User: Which surface does this nanobody cover on its target, the S1 motif domain of Sorangium cellulosum polyribonucleotide nucleotidyltransferase?

Target: GATYKGTVKRITDFGAFVEILPNTDGLLHISEMAHTRVERVEDVVKEGDSLDVKVLSVDREGKIRLSRR

Starting nanobody: AVQLQASGGGFVQPGGSLRLSCAASGFYVDYYTMGWFRQAPGKEREFVSAIRGSKGSTYYADSVKGRFTISRDNSKNTVYLQMNSLRAEDTATYYCAREDPGNYDGRMTEGDVDVWGQGTQVTVSS

Model: It covers target strands bearing Phe17, His29, Lys63 and Arg65, and loops bearing Phe14, Ser31 and Arg37. Numbering is sequential along each chain, without an antibody scheme. All structures and outcomes here are predictions, with no measurements behind them.

User: Binder Tyr31 touches target His29, Ile30, Ser31 and Val38; binder Tyr32 also meets His29. Does Tyr31 to Phe with Tyr32 to Gln improve predicted binding?

Model: No, a large regression is predicted, with no reliable pose. Losing Tyr31's hydrogen bond to the target's Val38 backbone may contribute.

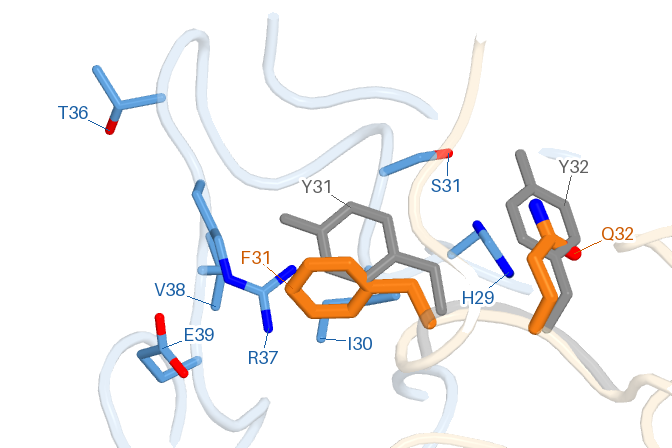
Tyr31 to Phe and Tyr32 to Gln overlaid on the earlier pose near target His29 and Val38, with old side chains gray, new ones orange and target residues blue. Throughout, dashed lines are the polar contacts of just the one model drawn; the description keeps to bonds found in a majority of the models.

User: Binder Tyr28 rests against target Arg37. Is Tyr28 to Asp expected to make a stronger partner?

Model: No, a weaker one is predicted. Its placement is uncertain, but a short carboxylate probably cannot replace a ring lying against arginine.

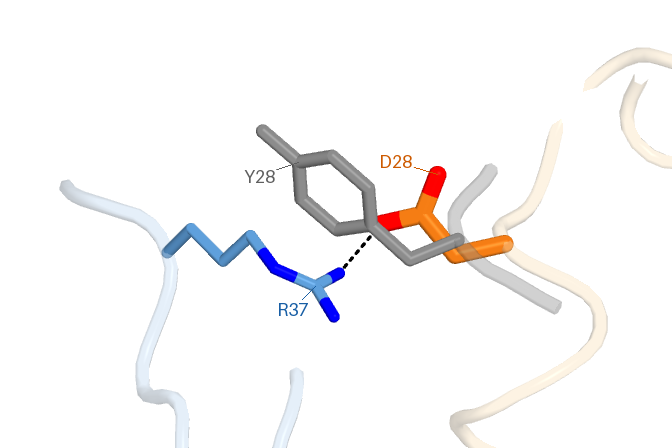
Tyr28 to Asp beside target Arg37.

User: Would Tyr28 to Trp, beside target Arg37, weaken modelled binding when paired with Arg52 to Lys, which edits a residue grazing target Asp13?

Model: Yes, weaker binding is predicted. Tryptophan may be too bulky, though no dependable pose confirms this, and either edit could be responsible.

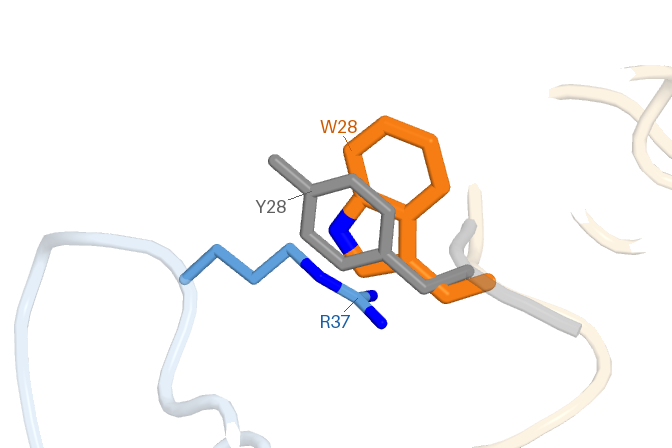
Tyr28 to Trp beside target Arg37.

User: Is Tyr31 to Asp, replacing the ring on target Ile30 and Ser31, an improvement?

Model: No, a predicted regression, without a clear pose. Aspartate presumably offers too little packing surface and reach.

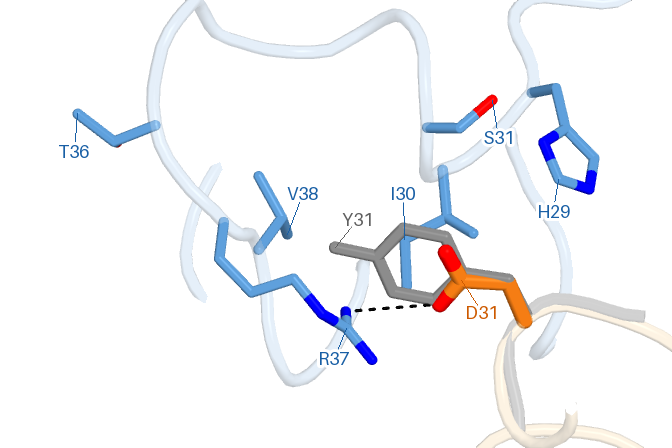
Tyr31 to Asp near target Ile30, Ser31 and Val38.

User: Binder Gly102 hydrogen-bonds through its backbone to target Lys63. Is Gly102 to Leu expected to give a stronger partner?

Model: Yes, a stronger one is predicted, and it becomes the current lead. Leucine keeps that bond and packs against target Leu27, Lys63 and Arg65, probably covering hydrocarbon surface that glycine leaves bare. Binder Tyr31 also gains contact with target Arg37.

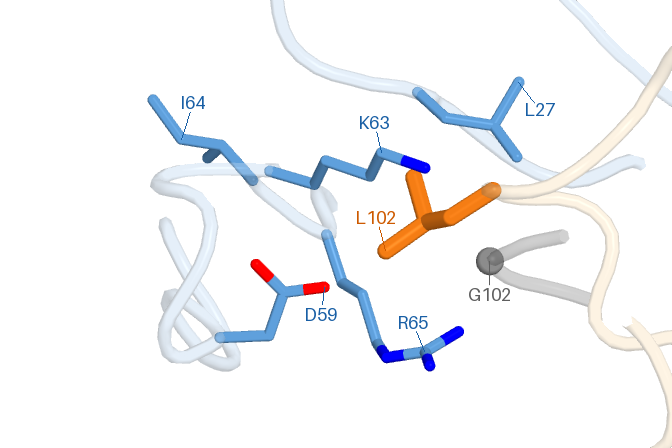
Gly102 to Leu among target Leu27, Lys63 and Arg65.

User: Binder Asp30 forms a salt bridge with target Arg37. Would the Asp30 to Asn mutant be predicted to bind less well?

Model: Yes, weaker binding is expected. Asparagine only brushes Arg37, and binder Tyr31 loses its contact there. The side chains are similar in size, so charge likely matters.

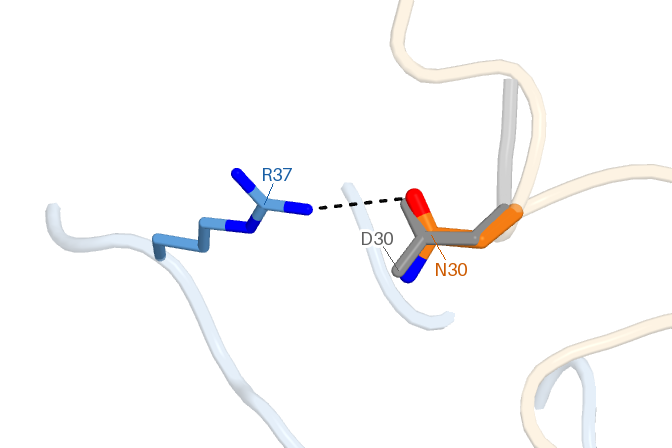
Asp30 to Asn beside target Arg37.

User: Binder Tyr28 and Tyr32 lean on target Arg37 and His29, respectively. Does Tyr28 to Arg with Tyr32 to Phe improve predicted binding?

Model: No, the computed regression is large, and the pose unresolved. Repulsion between arginines is plausible, but the lost hydroxyl at binder position 32 could also count.

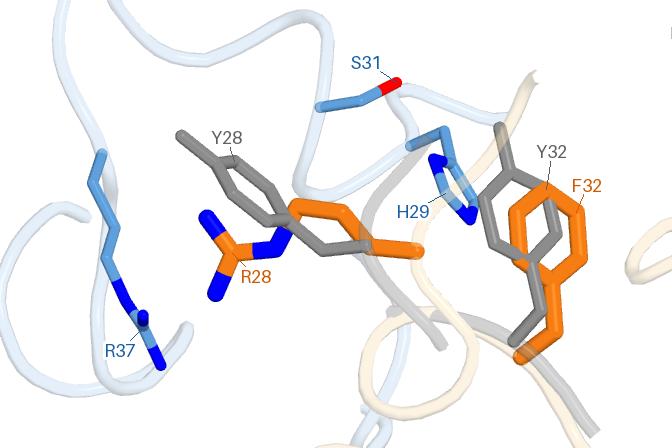
Tyr28 to Arg and Tyr32 to Phe near target His29, Ser31 and Arg37.

User: Binder Leu102 sits against target Leu27, Lys63 and Arg65. Is Leu102 to Phe expected to make a stronger partner?

Model: No, an equivalent one is predicted, so leucine stays. The ring adds contacts with target Phe17 and Ile64, perhaps offset by losing the backbone bond to Lys63.

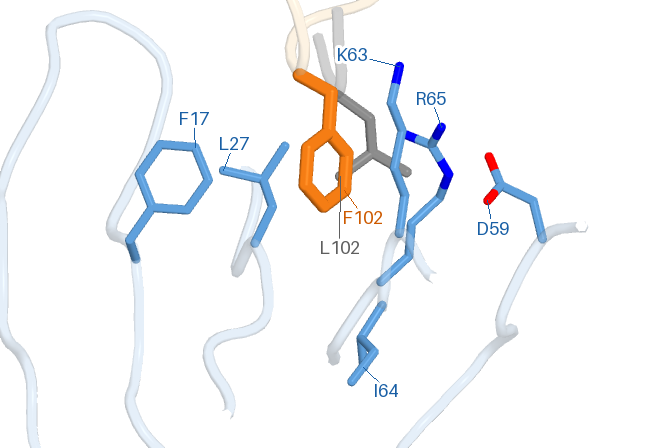
Leu102 to Phe among target Phe17, Leu27, Lys63 and Ile64.

User: Binder Arg52 and Ser54 skim target Asp13, and Ser54 also skims target Glu39. Would Arg52 to Tyr with Ser54 to His weaken computed binding?

Model: No, comparable binding is expected, and neither edit is kept. Tyrosine meets target Phe14 and histidine makes a backbone hydrogen bond to Asp13, apparently for little net benefit.

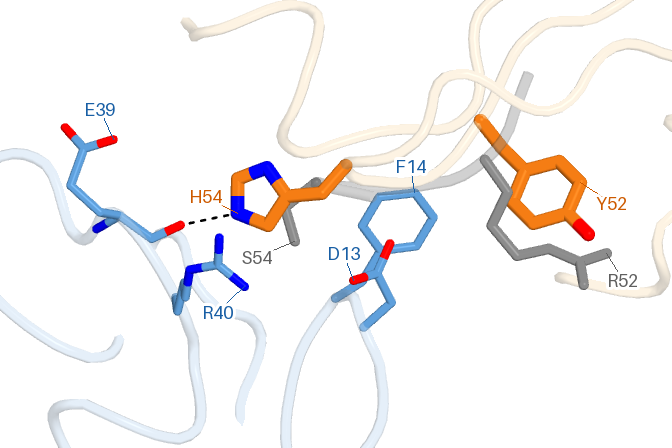
Arg52 to Tyr and Ser54 to His near target Asp13 and Phe14.

User: Binder Tyr104 has no consistent target contact in the current lead. Is Tyr104 to Gln an improvement?

Model: No, modelled binding is neither better nor worse, so tyrosine remains. Glutamine lies against target Phe14, but this position seems tolerant here.

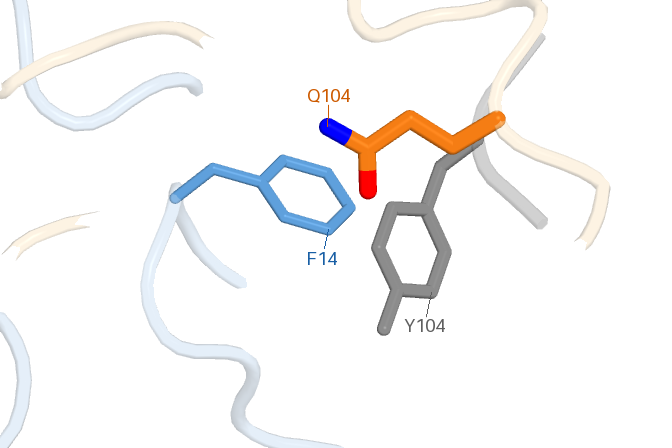
Tyr104 to Gln beside target Phe14.

User: Binder Lys55 hardly reaches target Asp13, and binder Gly111 makes no lasting contact. Is Lys55 to Ser with Gly111 to Lys expected to give a stronger partner?

Model: Yes, this mutant is predicted stronger and becomes the current lead. Neither edited position gains contacts, leaving the cause unclear. Elsewhere, binder Tyr32 and Ser54 gain hydrogen bonds to target Ser31 and Asp13, respectively, and binder Leu102 reaches target Asp59, while binder Tyr31 leaves target Arg37. The loops may settle differently.

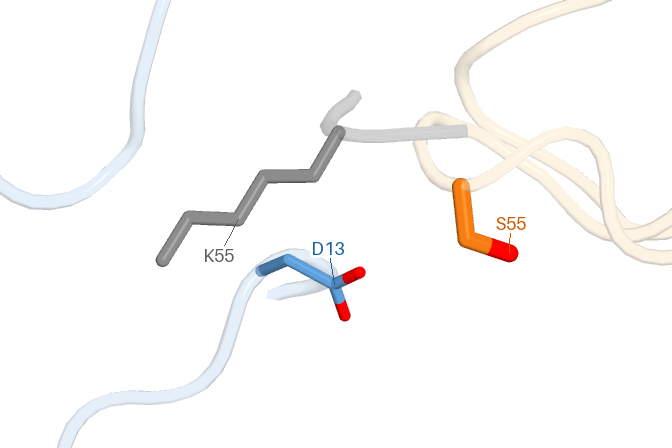
Lys55 to Ser beside target Asp13.

User: Binder Leu102 now touches target Leu27, Asp59, Lys63 and Arg65. Is the Leu102 to Tyr mutant predicted to bind less well?

Model: Yes, weaker binding is expected. Tyrosine reaches target Phe17 and hydrogen-bonds to the target's Ile64 backbone, but loses the Lys63 bond. The pose shifts, and despite new contacts, binder Tyr32 loses its bond to target Ser31 and binder Tyr104 leaves target Phe17 and Leu27. Since phenylalanine is tolerated in an earlier lead, accommodating the hydroxyl may be the cost.

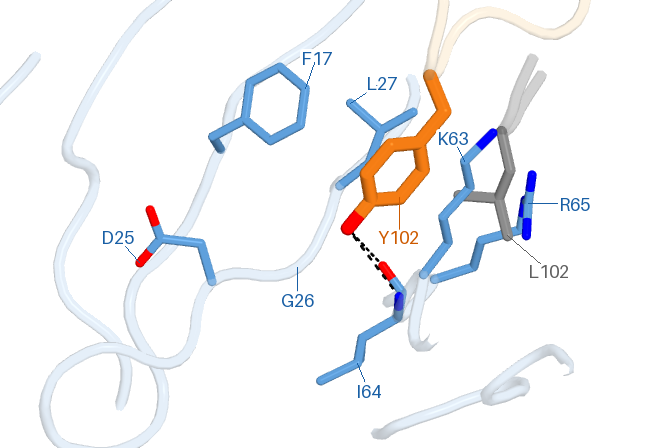
Leu102 to Tyr among target Phe17, Leu27 and Ile64.

User: Binder Tyr28 and Asp30 both engage target Arg37. Does Tyr28 to Phe with Asp30 to Asn improve modelled binding?

Model: No, a large regression is predicted, with no trustworthy pose. Asp30 to Asn is unfavorable alone, and removing the tyrosine hydroxyl may compound that.

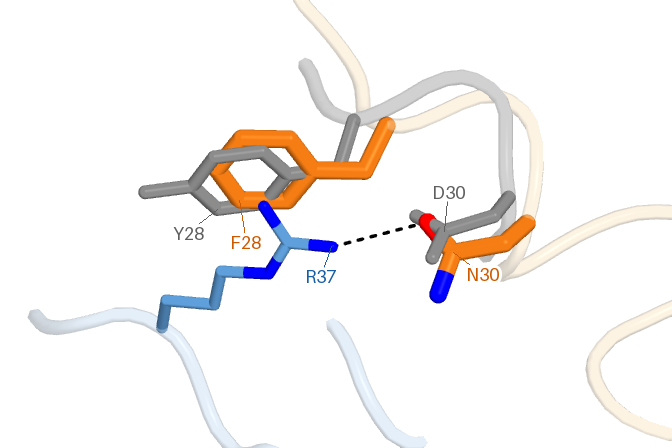
Tyr28 to Phe and Asp30 to Asn around target Arg37.

User: Binder Tyr32 and Pro101 touch target His29, and Tyr32 bonds to target Ser31. Is Tyr32 to Leu with Pro101 to Ser expected to make a stronger partner?

Model: No, a weaker one is predicted. Both retain contact with His29, and serine hydrogen-bonds to target Arg65. Losing the aromatic ring and its Ser31 bond may outweigh that addition.

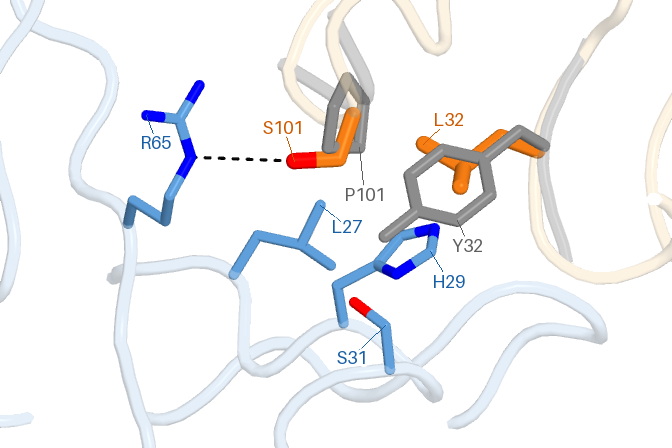
Tyr32 to Leu and Pro101 to Ser near target His29, Ser31 and Arg65.

User: Binder Ser54 hydrogen-bonds to target Asp13. Would Ser54 to Arg, together with Pro101 to Ser beside target His29, weaken predicted binding?

Model: No, better binding is expected, and both edits enter the current lead. Arginine spans target Asp13, Phe14 and Ile30 and bonds to the target's Glu39 backbone, while serine keeps His29 and bonds to target Arg65. Together these gains seem to outweigh the new arginine's closeness to positive target Arg37.

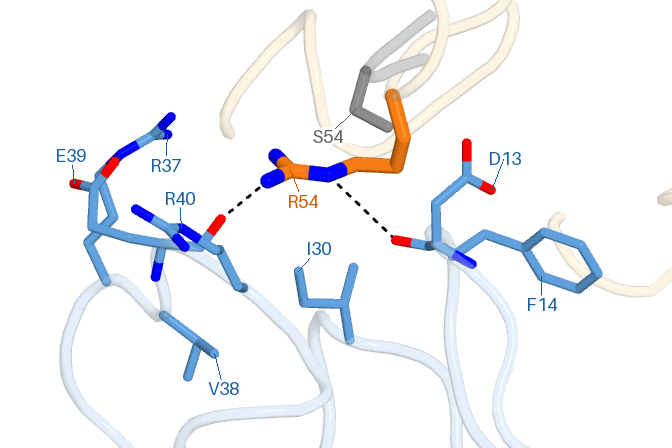
Ser54 to Arg among target Asp13, Phe14, Ile30, Arg37 and Glu39.

User: Binder Tyr31 and Arg54 bond to the target backbone at Val38 and Glu39, respectively. Is Tyr31 to Met with Arg54 to Lys an improvement?

Model: No, predicted binding falls steeply. Methionine touches Val38 without that hydrogen bond. Lysine adds a salt bridge to Glu39 but abandons target Asp13 and Phe14. Either loss could explain the drop.

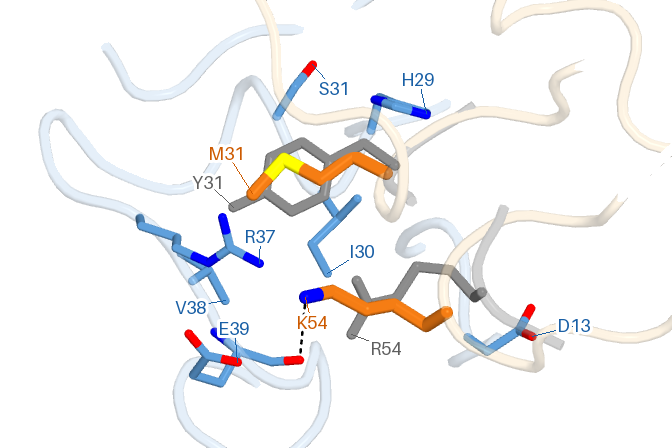
Tyr31 to Met and Arg54 to Lys near target Ile30, Val38 and Glu39.

User: Binder Ser101 bonds to target Arg65, while binder Leu102 covers the patch around target Leu27. Is Ser101 to Ala with Leu102 to Met predicted to give a stronger partner?

Model: No, an equivalent one is computed, so the current lead stands. The Arg65 bond and the contact with target Asp59 disappear, but most packing and the backbone bond to target Lys63 persist, which apparently suffices.

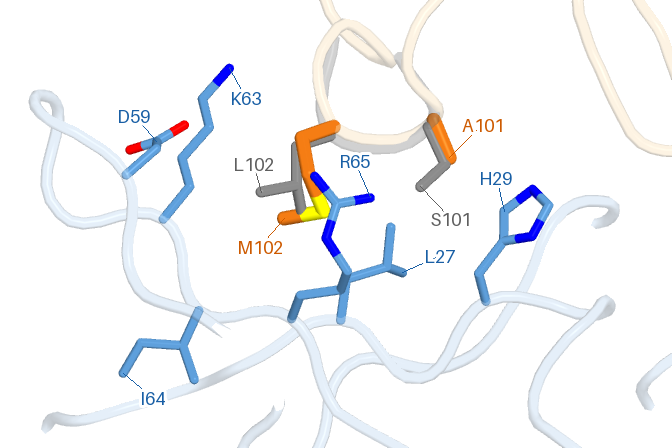
Ser101 to Ala and Leu102 to Met near target Leu27, His29 and Arg65.

User: Binder Tyr32 and Ser101 both meet target His29, bonding to target Ser31 and Arg65, respectively. Would Tyr32 to Ser with Ser101 to Leu be expected to bind less well?

Model: Yes, far weaker binding is predicted, and no convincing pose emerges. Removing the ring may uncover His29, while leucine may crowd it.

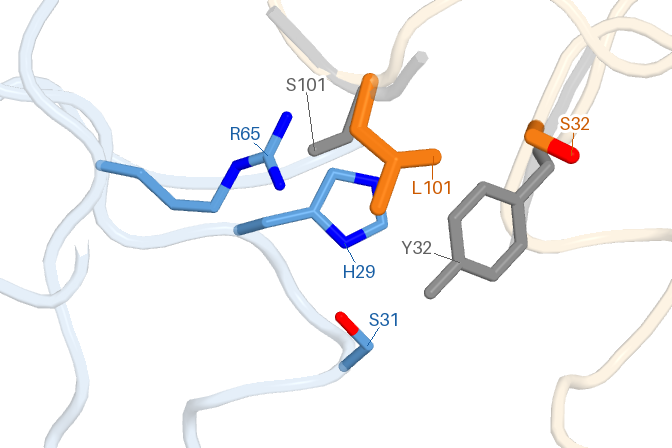
Tyr32 to Ser and Ser101 to Leu near target His29, Ser31 and Arg65.

User: Which design ranks best overall?

Model: The mutant carrying Ser54 to Arg, Lys55 to Ser, Pro101 to Ser, Gly102 to Leu and Gly111 to Lys. It has a confidently modelled interface and is predicted to bind far better than the start.

Its sequence: AVQLQASGGGFVQPGGSLRLSCAASGFYVDYYTMGWFRQAPGKEREFVSAIRGRSGSTYYADSVKGRFTISRDNSKNTVYLQMNSLRAEDTATYYCAREDSLNYDGRMTEKDVDVWGQGTQVTVSS

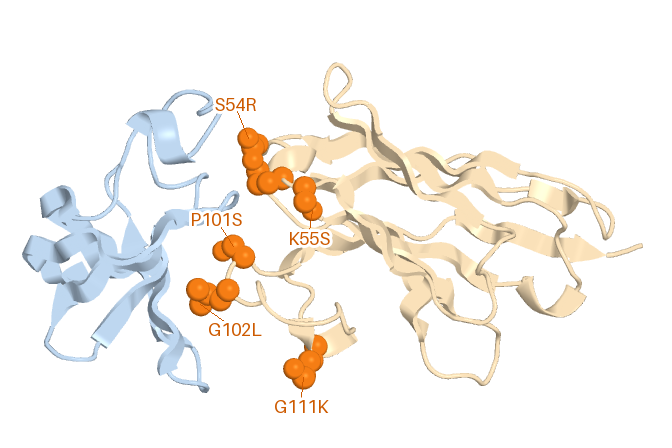
The final complex, with the target pale blue, the binder pale orange and side chains differing from the start as orange spheres.

User: What does this target want from a binder?

Model: In the binder's CDR1, the predictions favor Tyr28 and acidic Asp30 against target Arg37, with Tyr31 and Tyr32 packing and hydrogen-bonding around target His29, Ser31 and Val38. Every mutant altering these four binder residues fares worse, though most carry paired edits.

In CDR3, they favor a small residue at 101 and a hydrophobic one, such as leucine, at 102. Binder Asp100 and Asp105, both untested, form salt bridges with target Arg65 and Lys63, while binder Tyr104 covers target Phe14, Phe17 and Leu27. In CDR2, Arg54 is favored in combination with Ser101.

The predictions argue against replacing those CDR1 tyrosines, neutralizing binder Asp30, or placing glycine or tyrosine at binder position 102.